Editing an antibody Fv against an excisionase family DNA-binding protein

The target is an excisionase family DNA-binding protein from Desulfobulbus.

Target sequence: MSILNQKYITYAEAQELYSVGRSRLQRLVVNGVIEAYRPGKETLLDSASLHIWFQSTKIKPVARRGRPRRNAPRK

Starting Fv, numbered sequentially along each chain: VH: EVQLQQSGVELVRAGSSVKMSCKASGYTFTNHPMNWVKQRPGQGLEWIGYNKIESDSTTYNEKFKGKTTLTVDKSSNTAYMQLRSLTSEDSAVYFCARRPSFRYGDTREYWGQGTTLTVSS VL: DIQMTQIPSSLSASLGDRVSISCRASQDIDHVLNWYQQKPDGTIKLLIYFANNLESGVPSRFSGSGSGTDYSLTISNLEQEDIATYFCQQWFSKPSTFGGGTKLEIK

Structure prediction before any mutation:
């Protein structure tokens, strides 16, 4: 199963998908902004709230955060 | 349709306790946290706390710990707020509000009509 | 606690005007900010969540923007039904806190 379609994802998966630092994600989780639970050793994040929050952070255009150009992989 | 029906106007004596209700309908009660908010006349809004009903957990604004107890009855889809040791500072309108549940794909927030509490000497 | 400073406290404008309401947080709230409308009869409804997401059923003349500590609600093409008090709320950090409100009147 592709992790891109999972309802719950790990911190590592979220960092890879959204290019967001772990400390920023941890603050969102600790504060209850992004739902999370720990059924085992890994903390799992609610991908839906994370996605909606991430979309809210997109600012057009951001010079430092411009989209990749050329043939660089786009994730 | 989602509805939050709050209990009616309360006139109570200082020093007593009151328990007000917020009855939910039109959605799966446990899927959404229930928020509680205080509004005093001519003043802004204050967050009291919420009950994360799915996990049976409650989070309070530290300012309201000791003053309030937030509970739920899942069988009747009803959230309750109890206020104790009432003073005139507790006279306000109190709202319940159903939080969004992005996890369940429902971003709607609904507010009850408010319960007006008047505390008399 | 994160303090929310809302400006202006009151606002008078004409039908059809475009107005903006400012909300400043005492620290970065990372877009975790709601905007609410409270009608004169006391009823409250969510307008905007995560700073710039329009709630379902809210007219598109409402929009939210901002980042970091500075956020705004913009209402374009003001209508009579927009007479209300508007509040911002952060829920990035507990306790969640509200701005002091902006009372909007149509002259």
């Amino acid at each position: 199963m592709s992790i891109l379609n999972q309802k719950y994802i790990t911190y590592a998966e979220a960092q890879e998908l959204y290019s967001v630092g772990r400390s920023r994600l941890q603050r969102l989780v600790v504060n209850g902004v992004i739902e999370a639970y720990r059924p085992g050793k890994e903390t799992l994040l609610d991908s839906a709230s994370l996605h909606i929050w991430f979309q809210s952070t997109k600012i057009k255009p951001v010079a430092r955060r411009g989209r990749p150009r050329r043939n660089a992989p786009r994730k | 349709e989602v509805q939050l029906q709050q209990s009616g106007v309360e006139l109570v004596r200082a020093g007593s306790s009151v328990k007000m209700s917020c009855k939910a309908s039109g959605y799966t009660f446990t899927n959404h946290p229930m928020n509680w908010v205080k509004q005093r006349p001519g003043q802004g809004l204050e967050w009291i706390g919420y009950n994360k009903i799915e996990s049976d957990s409650t989070t309070y604004n530290e300012k309201f710990k000791g003053k309030t107890t937030l509970t739920v009855d899942k069988s009747s889809n009803t959230a309750y707020m109890q206020l104790r040791s009432l003073t005139s500072e507790d006279s306000a309108v109190y709202f319940c509000a159903r939080r969004p549940s992005f996890r369940y794909g429902d971003t709607r927030e609904y507010w009850g009509q408010g319960t007006t509490l008047t505390v008399s000497s | 606690d994160i303090q929310m400073t809302q400006i202006p406290s009151s606002l008078s404008a004409s039908l059809g005007d475009r107005v903006s309401i400012s909300c400043r947080a005492s620290q970065d709230i990372d877009h975790v900010l709601n905007w609410y409308q409270q009608k004169p009869d006391g009823t409250i409804k969510l307008l905007i969540y995560f700073a710039n997401n329009l709630e379902s059923g809210v007219p598109s003349r409402f929009s939210g923007s901002g980042s970091g500590t500075d956020y705004s609600l913009t209402i374009s093409n003001l209508e009579q039904e927009d007479i209300a008090t508007y509040f911002c709320q952060q829920w990035f950090s507990k306790p969640s806190t509200f701005g002091g409100g902006t009372k909007l009147e149509i002259k």

Every structure and binding outcome described here is a computational prediction, not a measurement.

In the first round, predicted affinity following light-chain D28->E turns out lower than that of the parent, here the starting design. D28, in CDR-L1, has no stable contact with the target, so the contacts do not explain why a slightly longer acid leaves the binding pose uncertain.

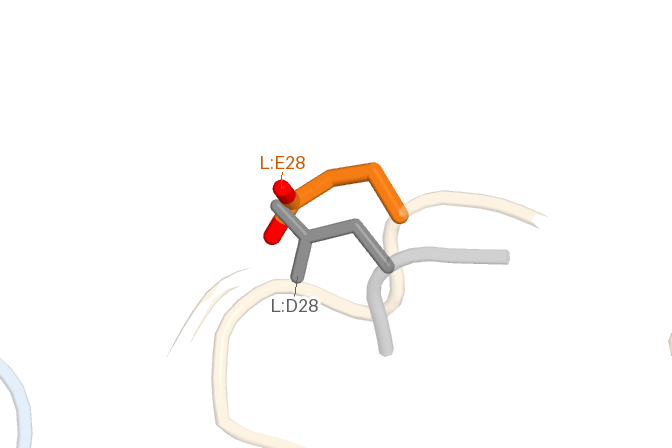
Light-chain D28->E, with no target residue near enough to draw; close-ups show old side chains in gray, new ones in orange and target residues in blue. In every panel, a dashed line is a polar contact in that particular model; only those that persist from model to model count as bonds in the text.

Assessed with heavy-chain K52->N and light-chain H31->N + N52->S, the binder is predicted to underperform the parent. H31 packs against target S56 and T57, light-chain N52 hydrogen-bonds to the S56 backbone, and K52 only grazes target E35. The variant has no reliable pose, perhaps because the shorter light-chain residues reach the target helix less well.

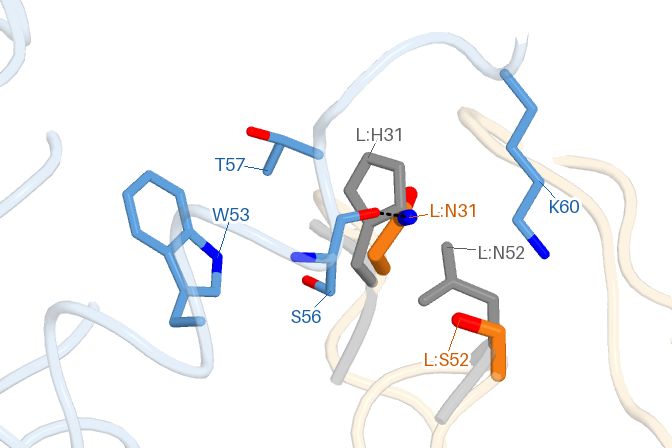
Light-chain H31->N + N52->S beside target W53, S56, T57 and K60.

With heavy-chain T107->G and light-chain D30->A + H31->V in place, the modelled binder appears to underperform the parent. D30 forms a salt bridge with target R24 and both packs on target W53 and makes a backbone hydrogen bond with it. Alanine cannot keep the salt bridge, a plausible cause of the unsettled pose, though the other edits may contribute.

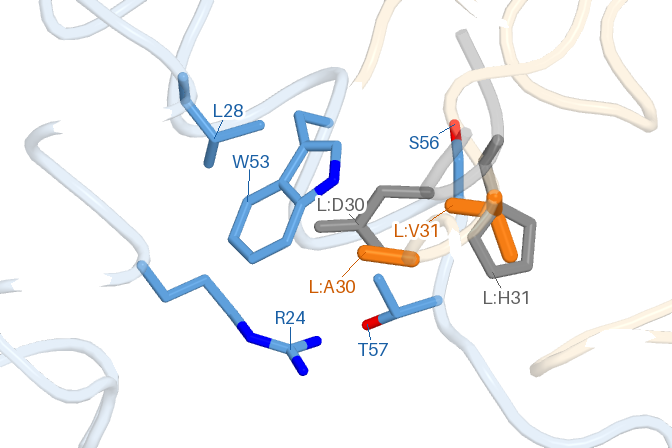
Light-chain D30->A + H31->V beside target R24, L28, W53, S56 and T57.

Predicted affinity following heavy-chain T107->N and light-chain F92->L + K94->I turns out higher. In CDR-L3, L92 keeps the packing on target R27 and L28 but loses a backbone hydrogen bond to target N31. I94 packs on N31, which lysine only brushed, and N107 has no stable contact. Heavy-chain S101 gains a hydrogen bond to target E35, and heavy-chain R103 gains backbone hydrogen bonds to target K7 and E35. The Fv may be seating better overall, although no edit can be credited alone. This variant becomes the parent.

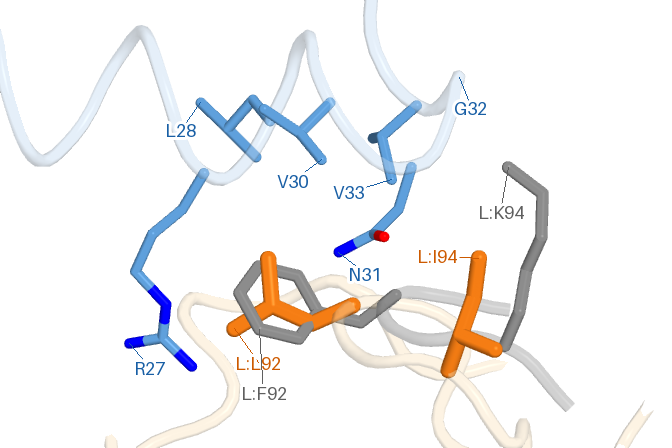
Light-chain F92->L + K94->I beside target R27, L28, V30 and N31.

Assessed with light-chain V32->G, the binder is predicted to underperform the parent by a wide margin. V32 packs against target V33. Glycine removes that hydrophobic contact and may loosen CDR-L1, either of which could explain why no dependable pose emerges.

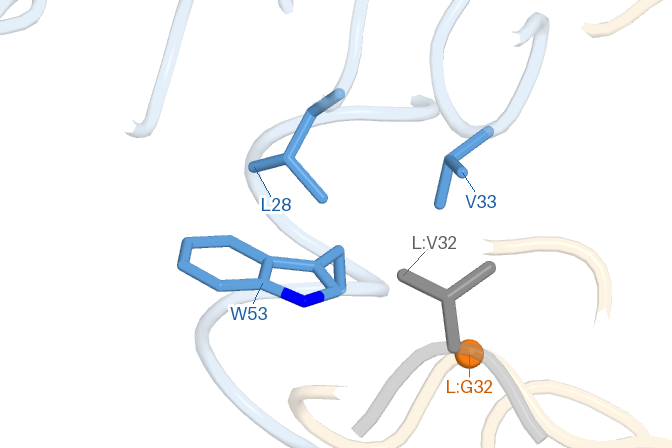
Light-chain V32->G beside target L28, V33 and W53.

With light-chain H31->N + E55->Q + L92->F in place, the modelled binder appears to fall far short of the parent. The edits replace the residues packing on target S56 and T57 (H31) and on target R27 and L28 (L92), while E55 has no stable contact. The pose is uncertain, and the cause cannot be isolated.

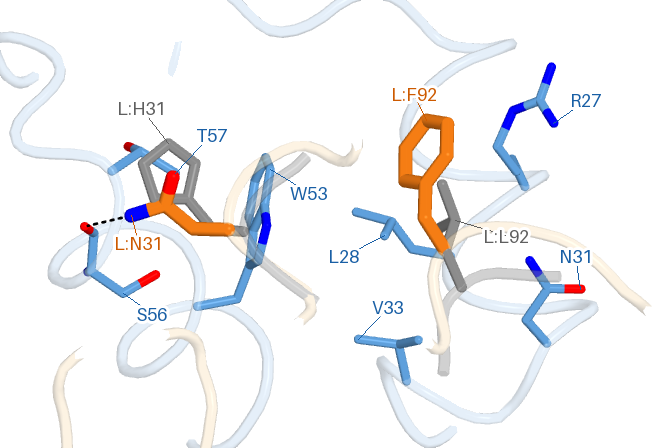
Light-chain H31->N + L92->F beside target R27, L28, W53, S56 and T57.

Predicted affinity following light-chain H31->I turns out much higher. Isoleucine keeps the packing on target S56 and T57 and adds target W53, suggesting that its branched hydrocarbon fits against the tryptophan better than a polar ring does. Light-chain F50 now packs on S56 and light-chain N53 hydrogen-bonds to it. Light-chain N52 stops packing there, and heavy-chain R103 loses its backbone hydrogen bond to target E35. The edit is carried forward.

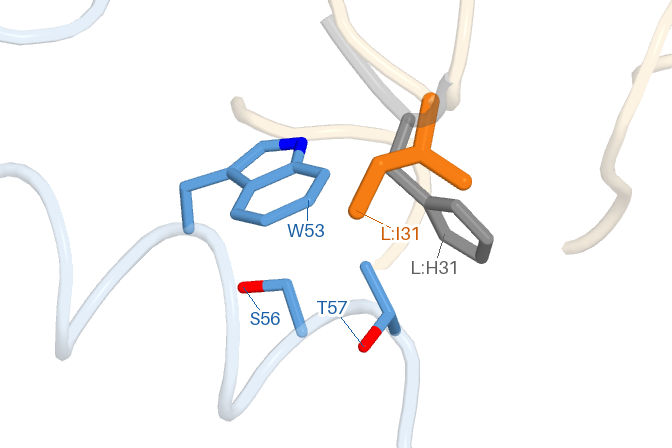
Light-chain H31->I beside target W53, S56 and T57.

Assessed with light-chain I31->T + V32->N + I94->L, the binder is predicted to fall well behind the parent. Polar residues replace I31 and V32, which pack on target W53 and V33, and leucine reshapes a contact with target V30 and N31. Lost hydrophobic packing is a likely reason that the variant cannot be placed with confidence.

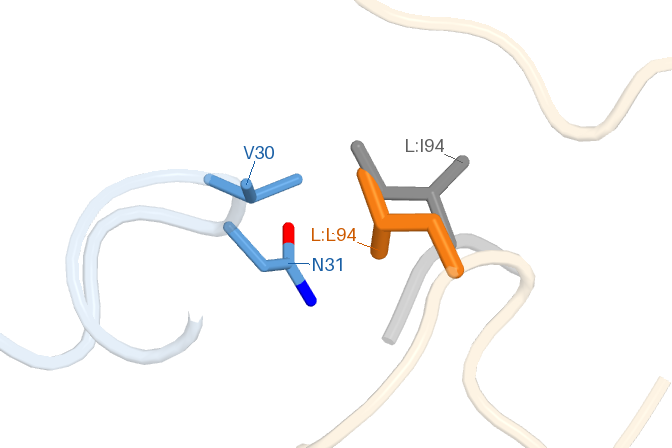
Light-chain I94->L, overlaid on the parent's pose, beside target V30 and N31.

With heavy-chain E54->D and light-chain F50->L + S93->T in place, the modelled binder appears to outbind the parent. F50, in CDR-L2, packs on target V33, I52, W53 and S56, whereas L50 keeps only I52. T93 makes a backbone hydrogen bond with target N31, which serine scarcely reached, and position 54 has no stable contact either way. The smaller leucine may let neighboring loops settle, but the contributions are not separable. All three edits pass into the parent.

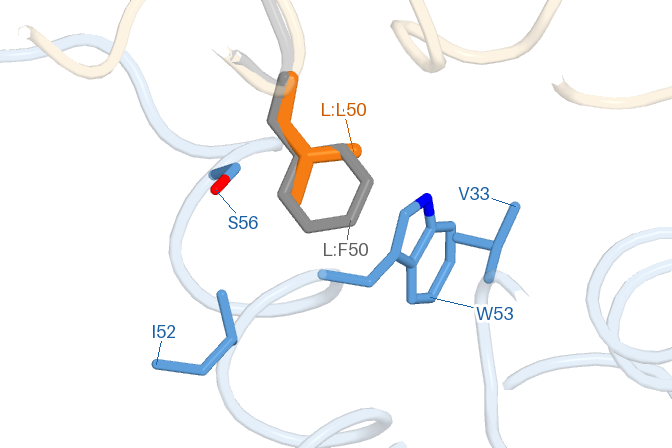
Light-chain F50->L beside target V33, I52, W53 and S56.

Predicted affinity following heavy-chain P100->M turns out essentially unchanged. Proline only grazes target E35 and methionine makes no lasting contact, so this CDR-H3 side chain probably contributes little. The parent is retained.

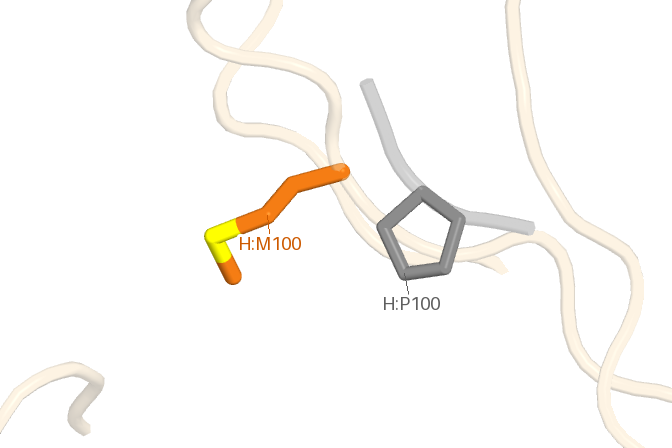
Heavy-chain P100->M, with no target residue near enough to draw.

Assessed with heavy-chain F102->I and light-chain N52->Y + T93->L, the binder is predicted to underperform the parent severely. F102 packs on target S49 and I52 and makes a backbone hydrogen bond with target E35, while N52 and T93 hydrogen-bond to target S56 and N31, respectively. Losing the aromatic ring or crowding either polar site could account for the unresolved pose.

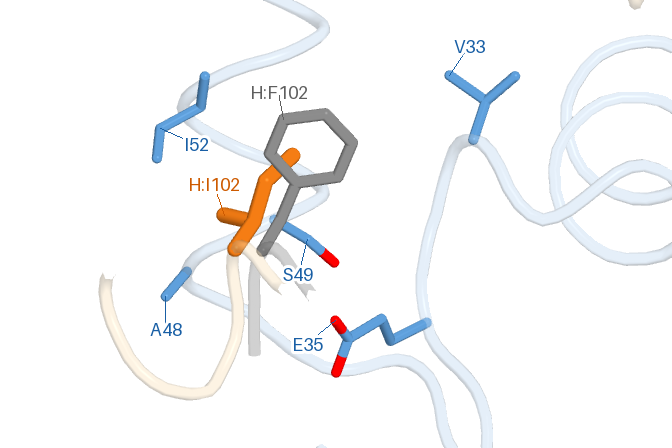
Heavy-chain F102->I beside target E35, A48, S49 and I52.

With heavy-chain Y50->G + R103->Y and light-chain I31->V in place, the modelled binder appears far weaker than the parent. Despite the nearby like charge of target K7, R103 makes a backbone hydrogen bond with it, hydrogen-bonds to target Y8, and packs on Y8, E35 and D46. Tyrosine lacks the positive charge that presumably suits those acids. Valine also trims the side chain facing target W53, and glycine removes a ring that skims target N31, so the uncertain pose has several possible causes.

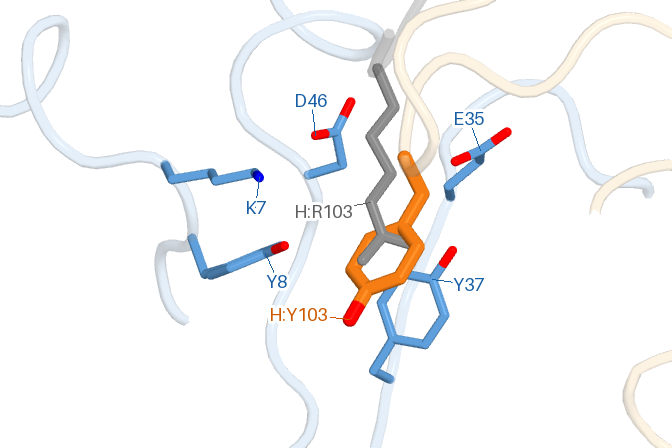
Heavy-chain R103->Y beside target K7, Y8, E35, Y37 and D46.

Predicted affinity following light-chain L50->F + L92->F + I94->K turns out much lower. These reversions replace aliphatic residues that pack on target I52, L28, and V30 and N31, respectively. No reliable pose remains, which suggests that the parent depends on at least one of them.

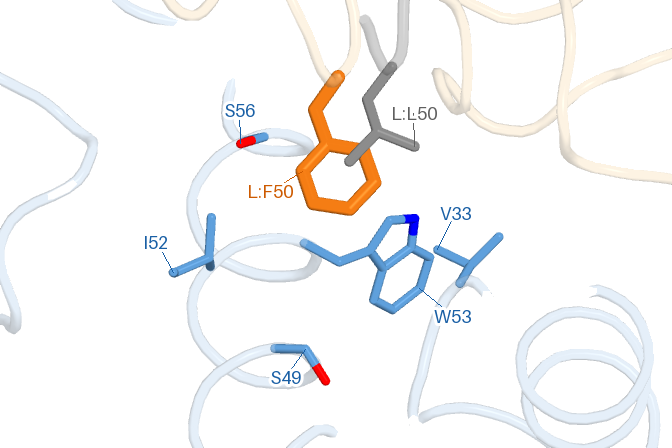
Light-chain L50->F beside target V33, S49, I52, W53 and S56.

Assessed with heavy-chain Y50->L + S101->H and light-chain W91->S, the binder is predicted to trail the parent by far. W91 packs on target V33 and makes a backbone hydrogen bond with target N31, whereas Y50 and S101 make only marginal contact. Removing the large indole is the likeliest, though unproven, reason for the poorly defined pose.

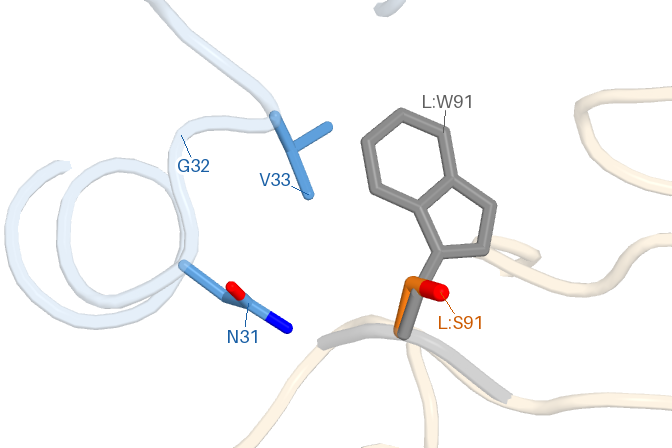
Light-chain W91->S, overlaid on the parent's pose, beside target N31, G32 and V33.

With heavy-chain F102->P in place, the modelled binder appears to underperform the parent greatly. Proline removes the ring that packs on target S49 and I52, restricts the loop, and has no backbone NH, which may break the hydrogen bond with target E35. Any of these could explain the lack of a settled pose.

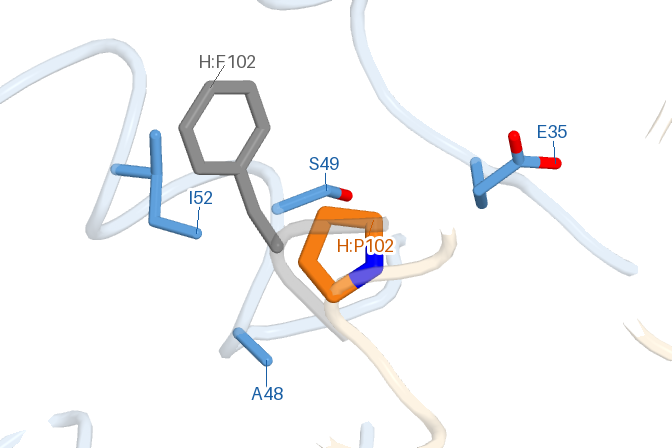
Heavy-chain F102->P beside target E35, A48, S49 and I52.

The best design comes from the ninth round and carries heavy-chain E54->D + T107->N and light-chain H31->I + F50->L + F92->L + S93->T + K94->I. It is predicted to bind far better than the starting Fv, with a confidently modelled interface.

Final sequence: VH: EVQLQQSGVELVRAGSSVKMSCKASGYTFTNHPMNWVKQRPGQGLEWIGYNKIDSDSTTYNEKFKGKTTLTVDKSSNTAYMQLRSLTSEDSAVYFCARRPSFRYGDNREYWGQGTTLTVSS VL: DIQMTQIPSSLSASLGDRVSISCRASQDIDIVLNWYQQKPDGTIKLLIYLANNLESGVPSRFSGSGSGTDYSLTISNLEQEDIATYFCQQWLTIPSTFGGGTKLEIK

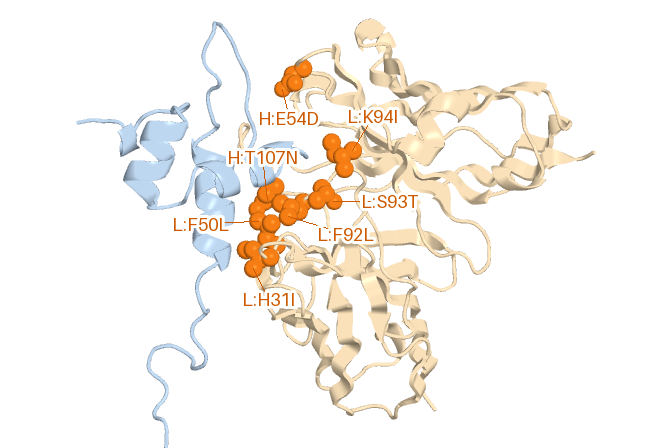
The final complex, with the target in pale blue, the binder in pale orange and side chains that differ from the start as orange spheres.

The predictions favor hydrophobic cover for target L28, V33, I52 and W53. Single edits give the clearest support to isoleucine at light-chain 31, valine over glycine at light-chain 32, and phenylalanine over proline at heavy-chain 102. Edits made in groups support aliphatic residues at light-chain 50, 92 and 94 and tryptophan at light-chain 91.

Around this packing, the models favor keeping the polar partners: acidic light-chain D30 for target R24, basic heavy-chain R103 for target Y8, E35 and D46, and light-chain N52 and N53 for target S56. Target N31 makes backbone-mediated hydrogen bonds with heavy-chain R99 and light-chain W91 and T93, so loop shape probably matters there. The changes to avoid, on these predictions, are small or polar replacements at light-chain 31, 32 and 91, proline at heavy-chain 102, a joint return to the starting residues at light-chain 50, 92 and 94, and glutamate at light-chain 28.